User: An arginine juts from the strands of my target, the Arm DNA-binding domain-containing protein from Xanthomonas cassavae, with other basic residues nearby. The sequence may cover just one domain.

Target: MGLITDAKARSLSPGGQAVPHGVITGLTLHPSPSQKGQGKWVLRYVSPATGKRRNAGLGAYPEVGIALAGKLAREMREQIAGGQDPLEVKAADHAKPKTPTFQEAAELLHAELRKL

Starting nanobody: QVQLQESGGGLVQAGGSLRLSCTASGRTLSILEMGWFRQAPGKEREFVATVMMSADTADYADSVKGRFTISRDNAKNTVYLQMNSLKPEDTAVYYCAAQLSYDFNDDDQFKYWGQGTQVTVSS

The two are predicted to dock like this:
Amino acid sequence: MGLITDAKARSLSPGGQAVPHGVITGLTLHPSPSQKGQGKWVLRYVSPATGKRRNAGLGAYPEVGIALAGKLAREMREQIAGGQDPLEVKAADHAKPKTPTFQEAAELLHAELRKL
Amino acid sequence: QVQLQESGGGLVQAGGSLRLSCTASGRTLSILEMGWFRQAPGKEREFVATVMMSADTADYADSVKGRFTISRDNAKNTVYLQMNSLKPEDTAVYYCAAQLSYDFNDDDQFKYWGQGTQVTVSS
Repeated sequence: MGLITDAKARSLSPGGQAVPHGVITGLTLHPSPSQKGQGKWVLRYVSPATGKRRNAGLGAYPEVGIALAGKLAREMREQIAGGQDPLEVKAADHAKPKTPTFQEAAELLHAELRKL
Repeated sequence: QVQLQESGGGLVQAGGSLRLSCTASGRTLSILEMGWFRQAPGKEREFVATVMMSADTADYADSVKGRFTISRDNAKNTVYLQMNSLKPEDTAVYYCAAQLSYDFNDDDQFKYWGQGTQVTVSS
């Protein structure tokens, strides 16, 4: 049982059975439903915060290759070992402030001009 | 894009058995995981059991381990919940749910739900 090869990953039938990465526990490649040679990396893990099993997406094969998928999954495993749920960390990142709209920027400019 | 239909609910005596079915239609090849959640009156919806559609992995809530078994028939796009040794506290509406593998905006979200099927376990 070893690391999946690109030859194996590209040979998976569309909509077929997922295969393990081979090195990272819980990391699998799920074939595209329609495109041979494409798939999605999924890490299945137990949340240290809730005790529930969860699935985290790590991107699409081949854009995220075998080595990069392993690196990303290892980083998530380190977060889990540190007591953090990777999907909660990811959600917090997406909550960062947005670029202001034109209307909001205009209002901020008007406020600055009044100080003068 | 995926529709789920439950069946098999009903009234059963404590200690009895019931089998729920959930049939998926639509873009079923994109389903990563399917399973069952339940909601008793006045309580929050809770996880019961799930199964990966493309791997040999099933998960169960502690309260149902050893009594409930989830299985799948991929040829029929159907997931089953075999419920044995039923107790009155298993009384709830049981919902089938699915998570898709290609829904990048909803990591680990059971986004697709059936309408639910009532299970009532009498003393």

How should I read the results of editing this nanobody?

Advisor: All structures and changes in binding here come from computation, with nothing measured in a lab. Numbering runs sequentially along each chain, without an antibody scheme. Each variant is built on and compared with the current lead, initially the starting nanobody, which the model cannot place confidently on the target.

User: What does D59→E in CDR2 do?

Advisor: Predicted binding is about the same, so the start remains the current lead. The edit keeps the negative charge and extends its reach, but the binder's placement stays uncertain.

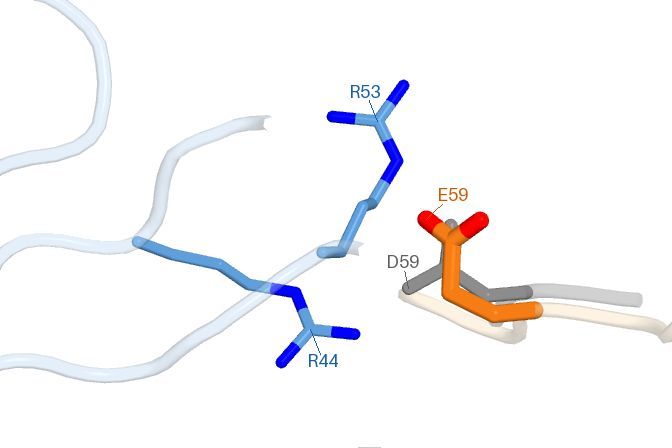
D59→E near target R44 and R53, with the old side chain gray, the new one orange and target residues blue. The close-ups each come from a single predicted structure, whose polar contacts are dashed; the text follows the consensus of the predictions, so the two can differ.

User: And T50→K, also in CDR2?

Advisor: Predicted affinity hardly moves, and the edit is dropped. A long, positive side chain replaces a small polar one, with no reliable pose before or after.

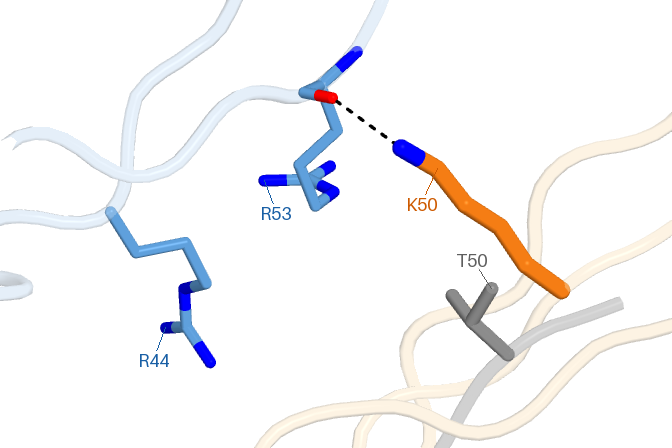
T50→K with target R44 and R53.

User: What about E33→S in CDR1?

Advisor: It comes out behind in the prediction. Serine gives up both charge and length, which could matter against a basic surface, though neither design has dependable contacts to confirm that.

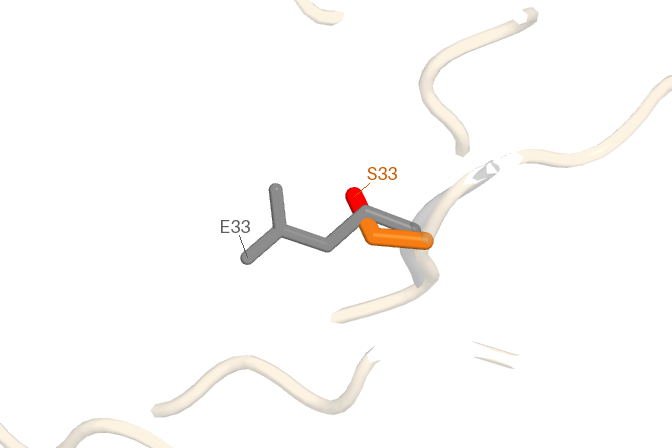
E33→S, with the old binder overlaid on the new pose and no target residue close enough to draw.

User: How does E33→N compare with the current lead?

Advisor: Predicted binding is weaker here too, and the pose is still unsettled. Asparagine can hydrogen-bond but is neutral and shorter than glutamate. Both edits suggest that E33's charge or reach is useful, so it stays.

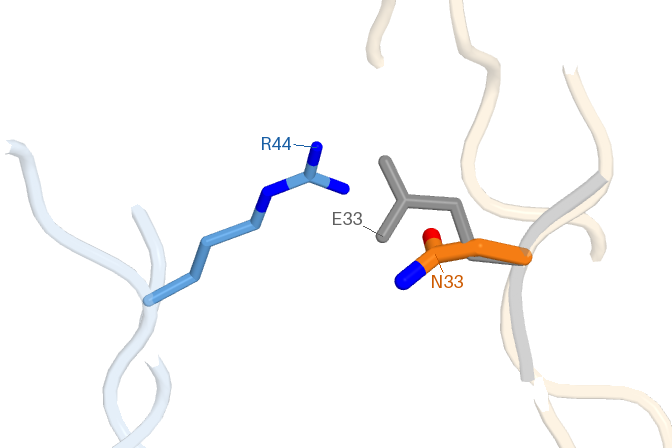
E33→N near target R44, with the old binder overlaid on the new pose.

User: What happens with T50→I?

Advisor: It is predicted to impair binding, so T50 stays. Isoleucine keeps threonine's branching but trades the hydroxyl for hydrocarbon. Without a trustworthy pose, the cause is unclear.

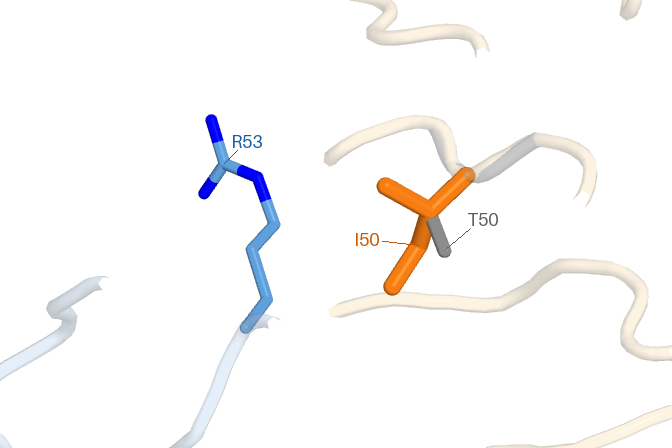
T50→I near target R53, with the old binder overlaid on the new pose.

User: And N105→T in CDR3?

Advisor: Predicted affinity is much higher, and this variant becomes the current lead. The model now places the binder confidently, yet T105 makes no consistent contact with the target. The effect may be indirect: threonine's branched side chain favors an extended backbone and could help shape the loop.

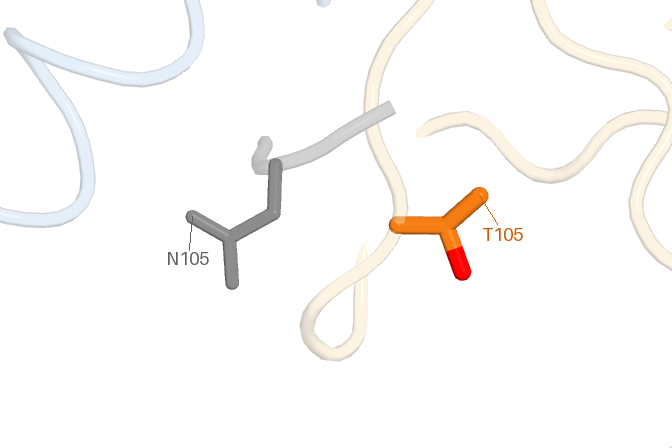
N105→T, with the old binder overlaid on the new pose and no target residue close enough to draw.

User: What about D106→N with D108→N, further along CDR3?

Advisor: The pair is predicted to destabilize the complex greatly and is discarded. Neither aspartate touches the target consistently in the current lead, yet the variant loses its defined pose. The charges may support the loop's shape or its attraction to a basic surface, but the two edits cannot be judged separately.

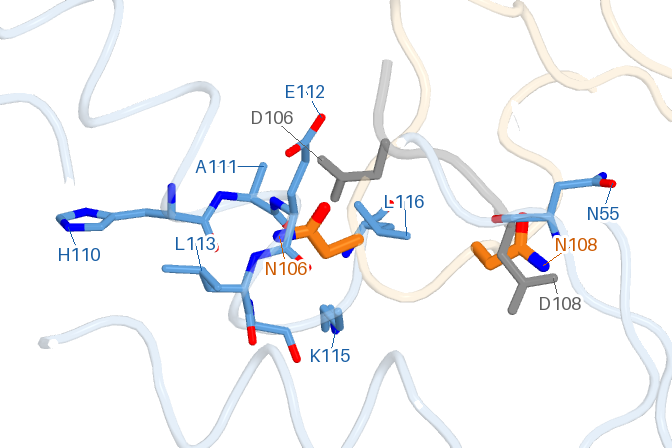
D106→N and D108→N overlaid on the earlier pose, with target N55 and H110 through L116.

User: How does D59→G with Y102→N fare?

Advisor: It falls far behind in the prediction, so both edits are dropped. In the current lead, binder D59 forms salt bridges with target R44 and R53 and lies against R53, while CDR3's Y102 rests on target K40. The variant has no reliable pose. Losing the salt bridges is a plausible cause, but the tyrosine is removed at the same time.

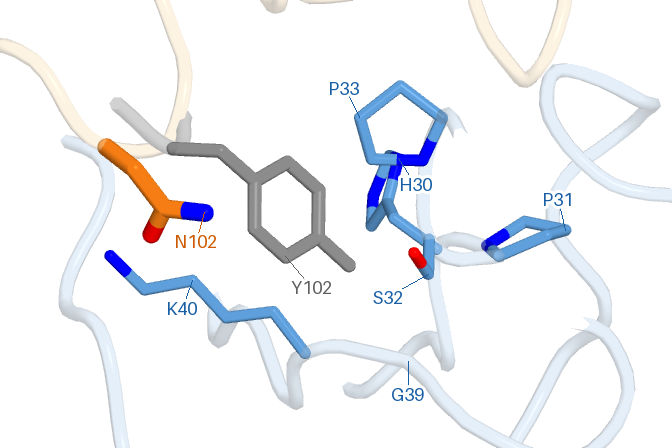
Y102→N overlaid on the earlier pose, with target residues including H30, P33 and K40.

User: What does S30→D in CDR1 do?

Advisor: It is predicted to improve binding and is carried forward with T105. Neither serine nor aspartate makes steady contact here, so contacts do not explain the gain. Longer-range attraction to the basic site is one possibility.

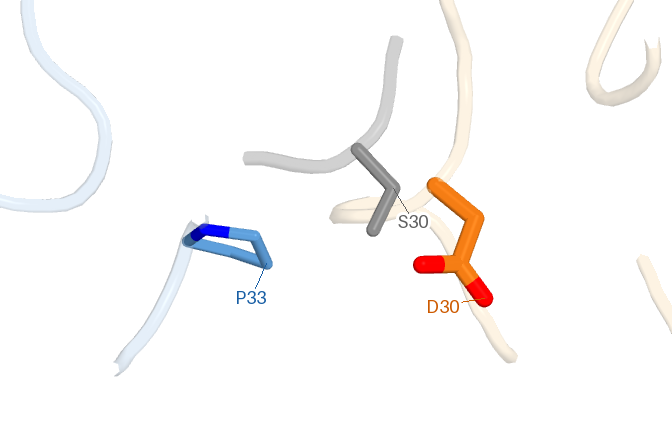
S30→D with target P33.

User: And L29→P in CDR1 together with D106→S?

Advisor: Predicted binding is much stronger, and both edits join the current lead. Binder P29 sits against target P33, as the leucine does. S106 keeps the aspartate's backbone hydrogen bond to target R54 and also nestles against the helical target residues L87 and E88. Elsewhere, binder L32 gains contact with target H30, binder F104 with target V42, and the backbone of binder T105 bonds to R54.

Proline may stiffen CDR1, and serine may sit more comfortably than an acid beside E88. Neither edit can take the credit alone.

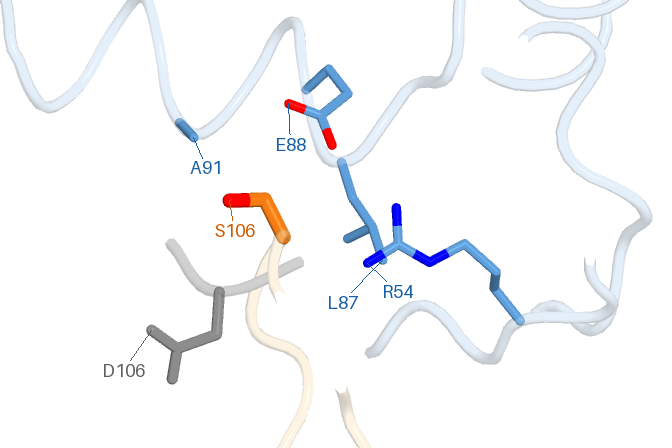
D106→S with target R54, L87, E88 and A91.

User: What about L32→F in CDR1?

Advisor: Predicted affinity is much lower, so L32 stays. Both side chains lie against target H30, V42 and N55. The variant even adds a hydrogen bond from binder S54 to H30, and contact between binder Q109 and target R54. These contacts do not account for the drop, though the larger, flat ring may fit the patch less well.

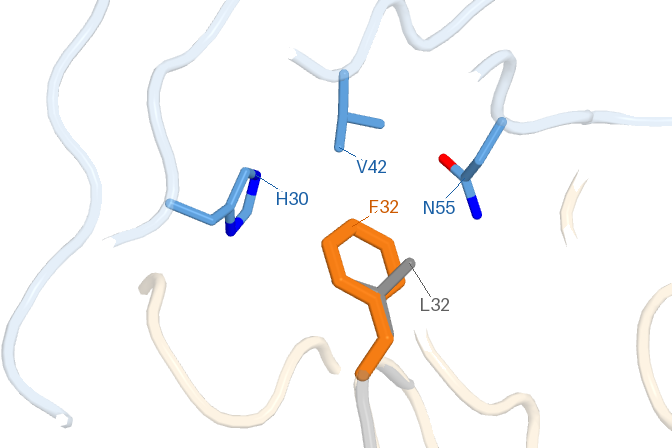
L32→F with target H30, V42 and N55, the old binder overlaid on the new pose.

User: How about D59→Q with Y102→D?

Advisor: This variant comes out far behind in the prediction and is set aside. Binder Q59 still lies against target R53 and hydrogen-bonds to it, but D59's salt bridges to R44 and R53 are gone. Binder position 102 only grazes target K40 as either residue. The pose shifts, and binder T105 and D107 lose their backbone bonds to target R54. The lost charge at 59 is a likely contributor, although the new acid at 102 may also matter.

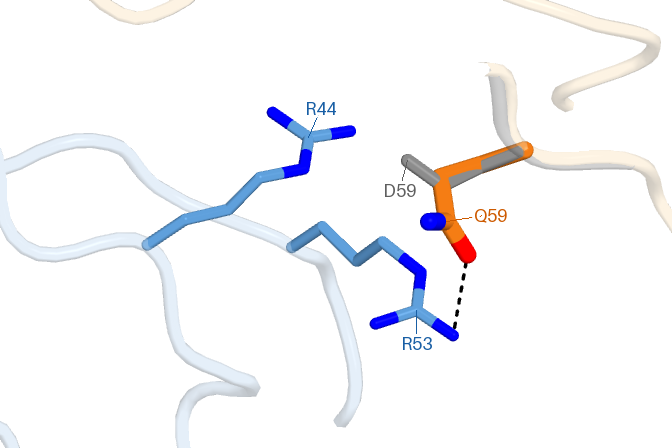
D59→Q with target R44 and R53, the old binder overlaid on the new pose.

User: And L32→P?

Advisor: Predicted binding is far weaker, and the current lead stands. Proline loses leucine's hold on target H30, V42 and N55, and binder P29 comes away from target P33. Binder Y102 now meets H30 and V42, and binder Q109 meets target R54, without making up the loss. Taken with phenylalanine, this suggests that the patch suits leucine's particular size and shape.

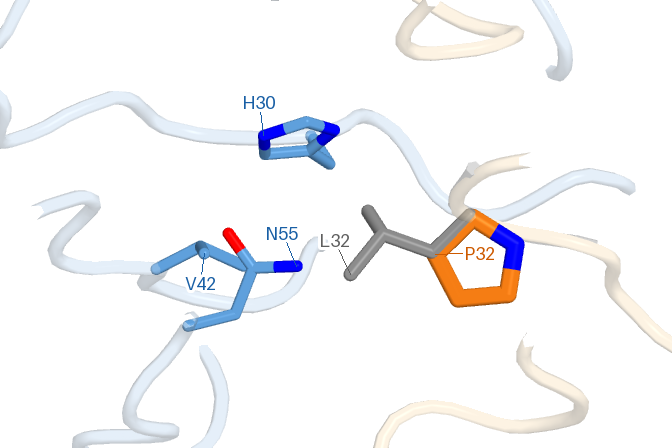
L32→P with target H30, V42 and N55.

User: What does Q109→E in CDR3 do?

Advisor: The edit is predicted to impair binding severely and is not kept. Binder Q109 hydrogen-bonds to the backbone of target N55, whereas glutamate lies against target R54 and forms a salt bridge with it. Binder T105 and D107 lose their backbone bonds to R54, and binder S106 trades target L87 for A91. The new charge pair apparently disrupts an arrangement worth more than it supplies.

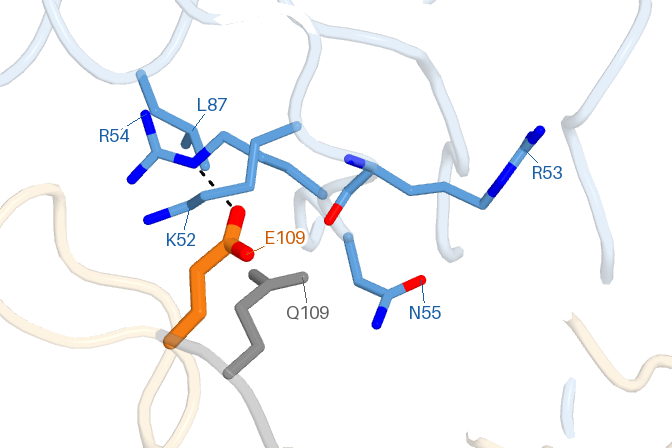
Q109→E with target K52, R53, R54, N55 and L87.

User: What about Y102→S?

Advisor: Predicted affinity is essentially unchanged, and the current lead keeps its tyrosine. Either side chain just brushes target K40, so the ring seems to contribute little in this design.

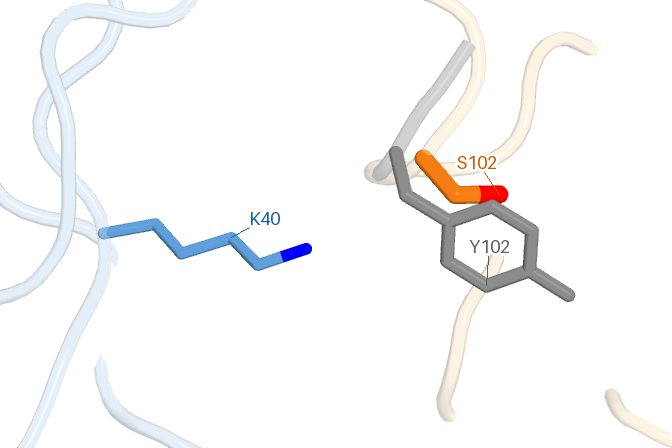
Y102→S with target K40.

User: And D59→G by itself?

Advisor: It is predicted to destabilize the complex sharply, so D59 stays. Glycine removes the side chain that pairs with target R44 and R53, and the model can no longer place the binder with confidence. This edit alone is enough for a large loss, which supports the aspartate's role as an anchor.

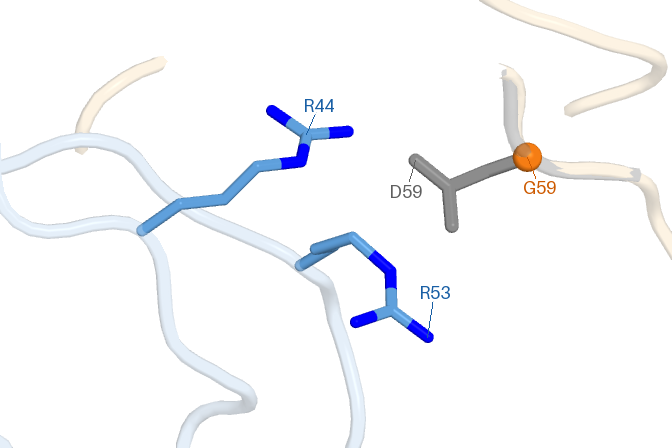
D59→G overlaid on the earlier pose, with target R44 and R53.

User: Which design is best overall, and what does this target want?

Advisor: The best carries L29→P, S30→D, N105→T and D106→S. It comes out far ahead of the start in the prediction, with a confidently modelled interface.

Final nanobody: QVQLQESGGGLVQAGGSLRLSCTASGRTPDILEMGWFRQAPGKEREFVATVMMSADTADYADSVKGRFTISRDNAKNTVYLQMNSLKPEDTAVYYCAAQLSYDFTSDDQFKYWGQGTQVTVSS

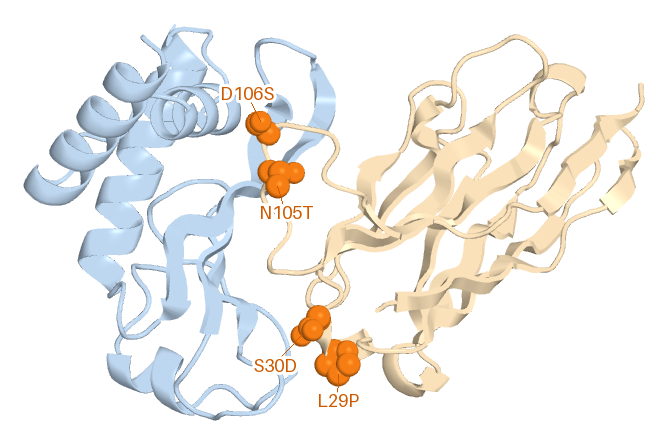
The whole final complex, with the target pale blue, the binder pale orange and side chains that differ from the start as orange spheres.

The predictions favor acids facing the target's R44 and R53. Binder D59 pairs with both, while binder E33 pairs with R44 and hydrogen-bonds to target N55. Glutamate at 59 is neutral in the poorly placed start, so its fit in this interface is unknown.

They also favor nonpolar cover for the strands, with binder L32 on target H30, V42 and N55, and binder F104 across target V42, N55, A56 and G57. Binder M52 lies against target R44, and binder P29 against target P33.

Target R54 is best met by the backbone of binder T105, S106 and D107, with the small S106 beside target L87 and E88. Neutral polar side chains complete the site: binder Q99 and Q109 bond to target N55, and binder S101 to target K40. Binder D30 helps without steady contact, and position 102 tolerates serine.

The predictions argue against removing the acid at binder 33 or 59, putting phenylalanine or proline at 32 or isoleucine at 50, and turning both 106 and 108 into asparagine. They also disfavor glutamate at 109, where a new salt bridge comes at the expense of the loop's backbone bonds.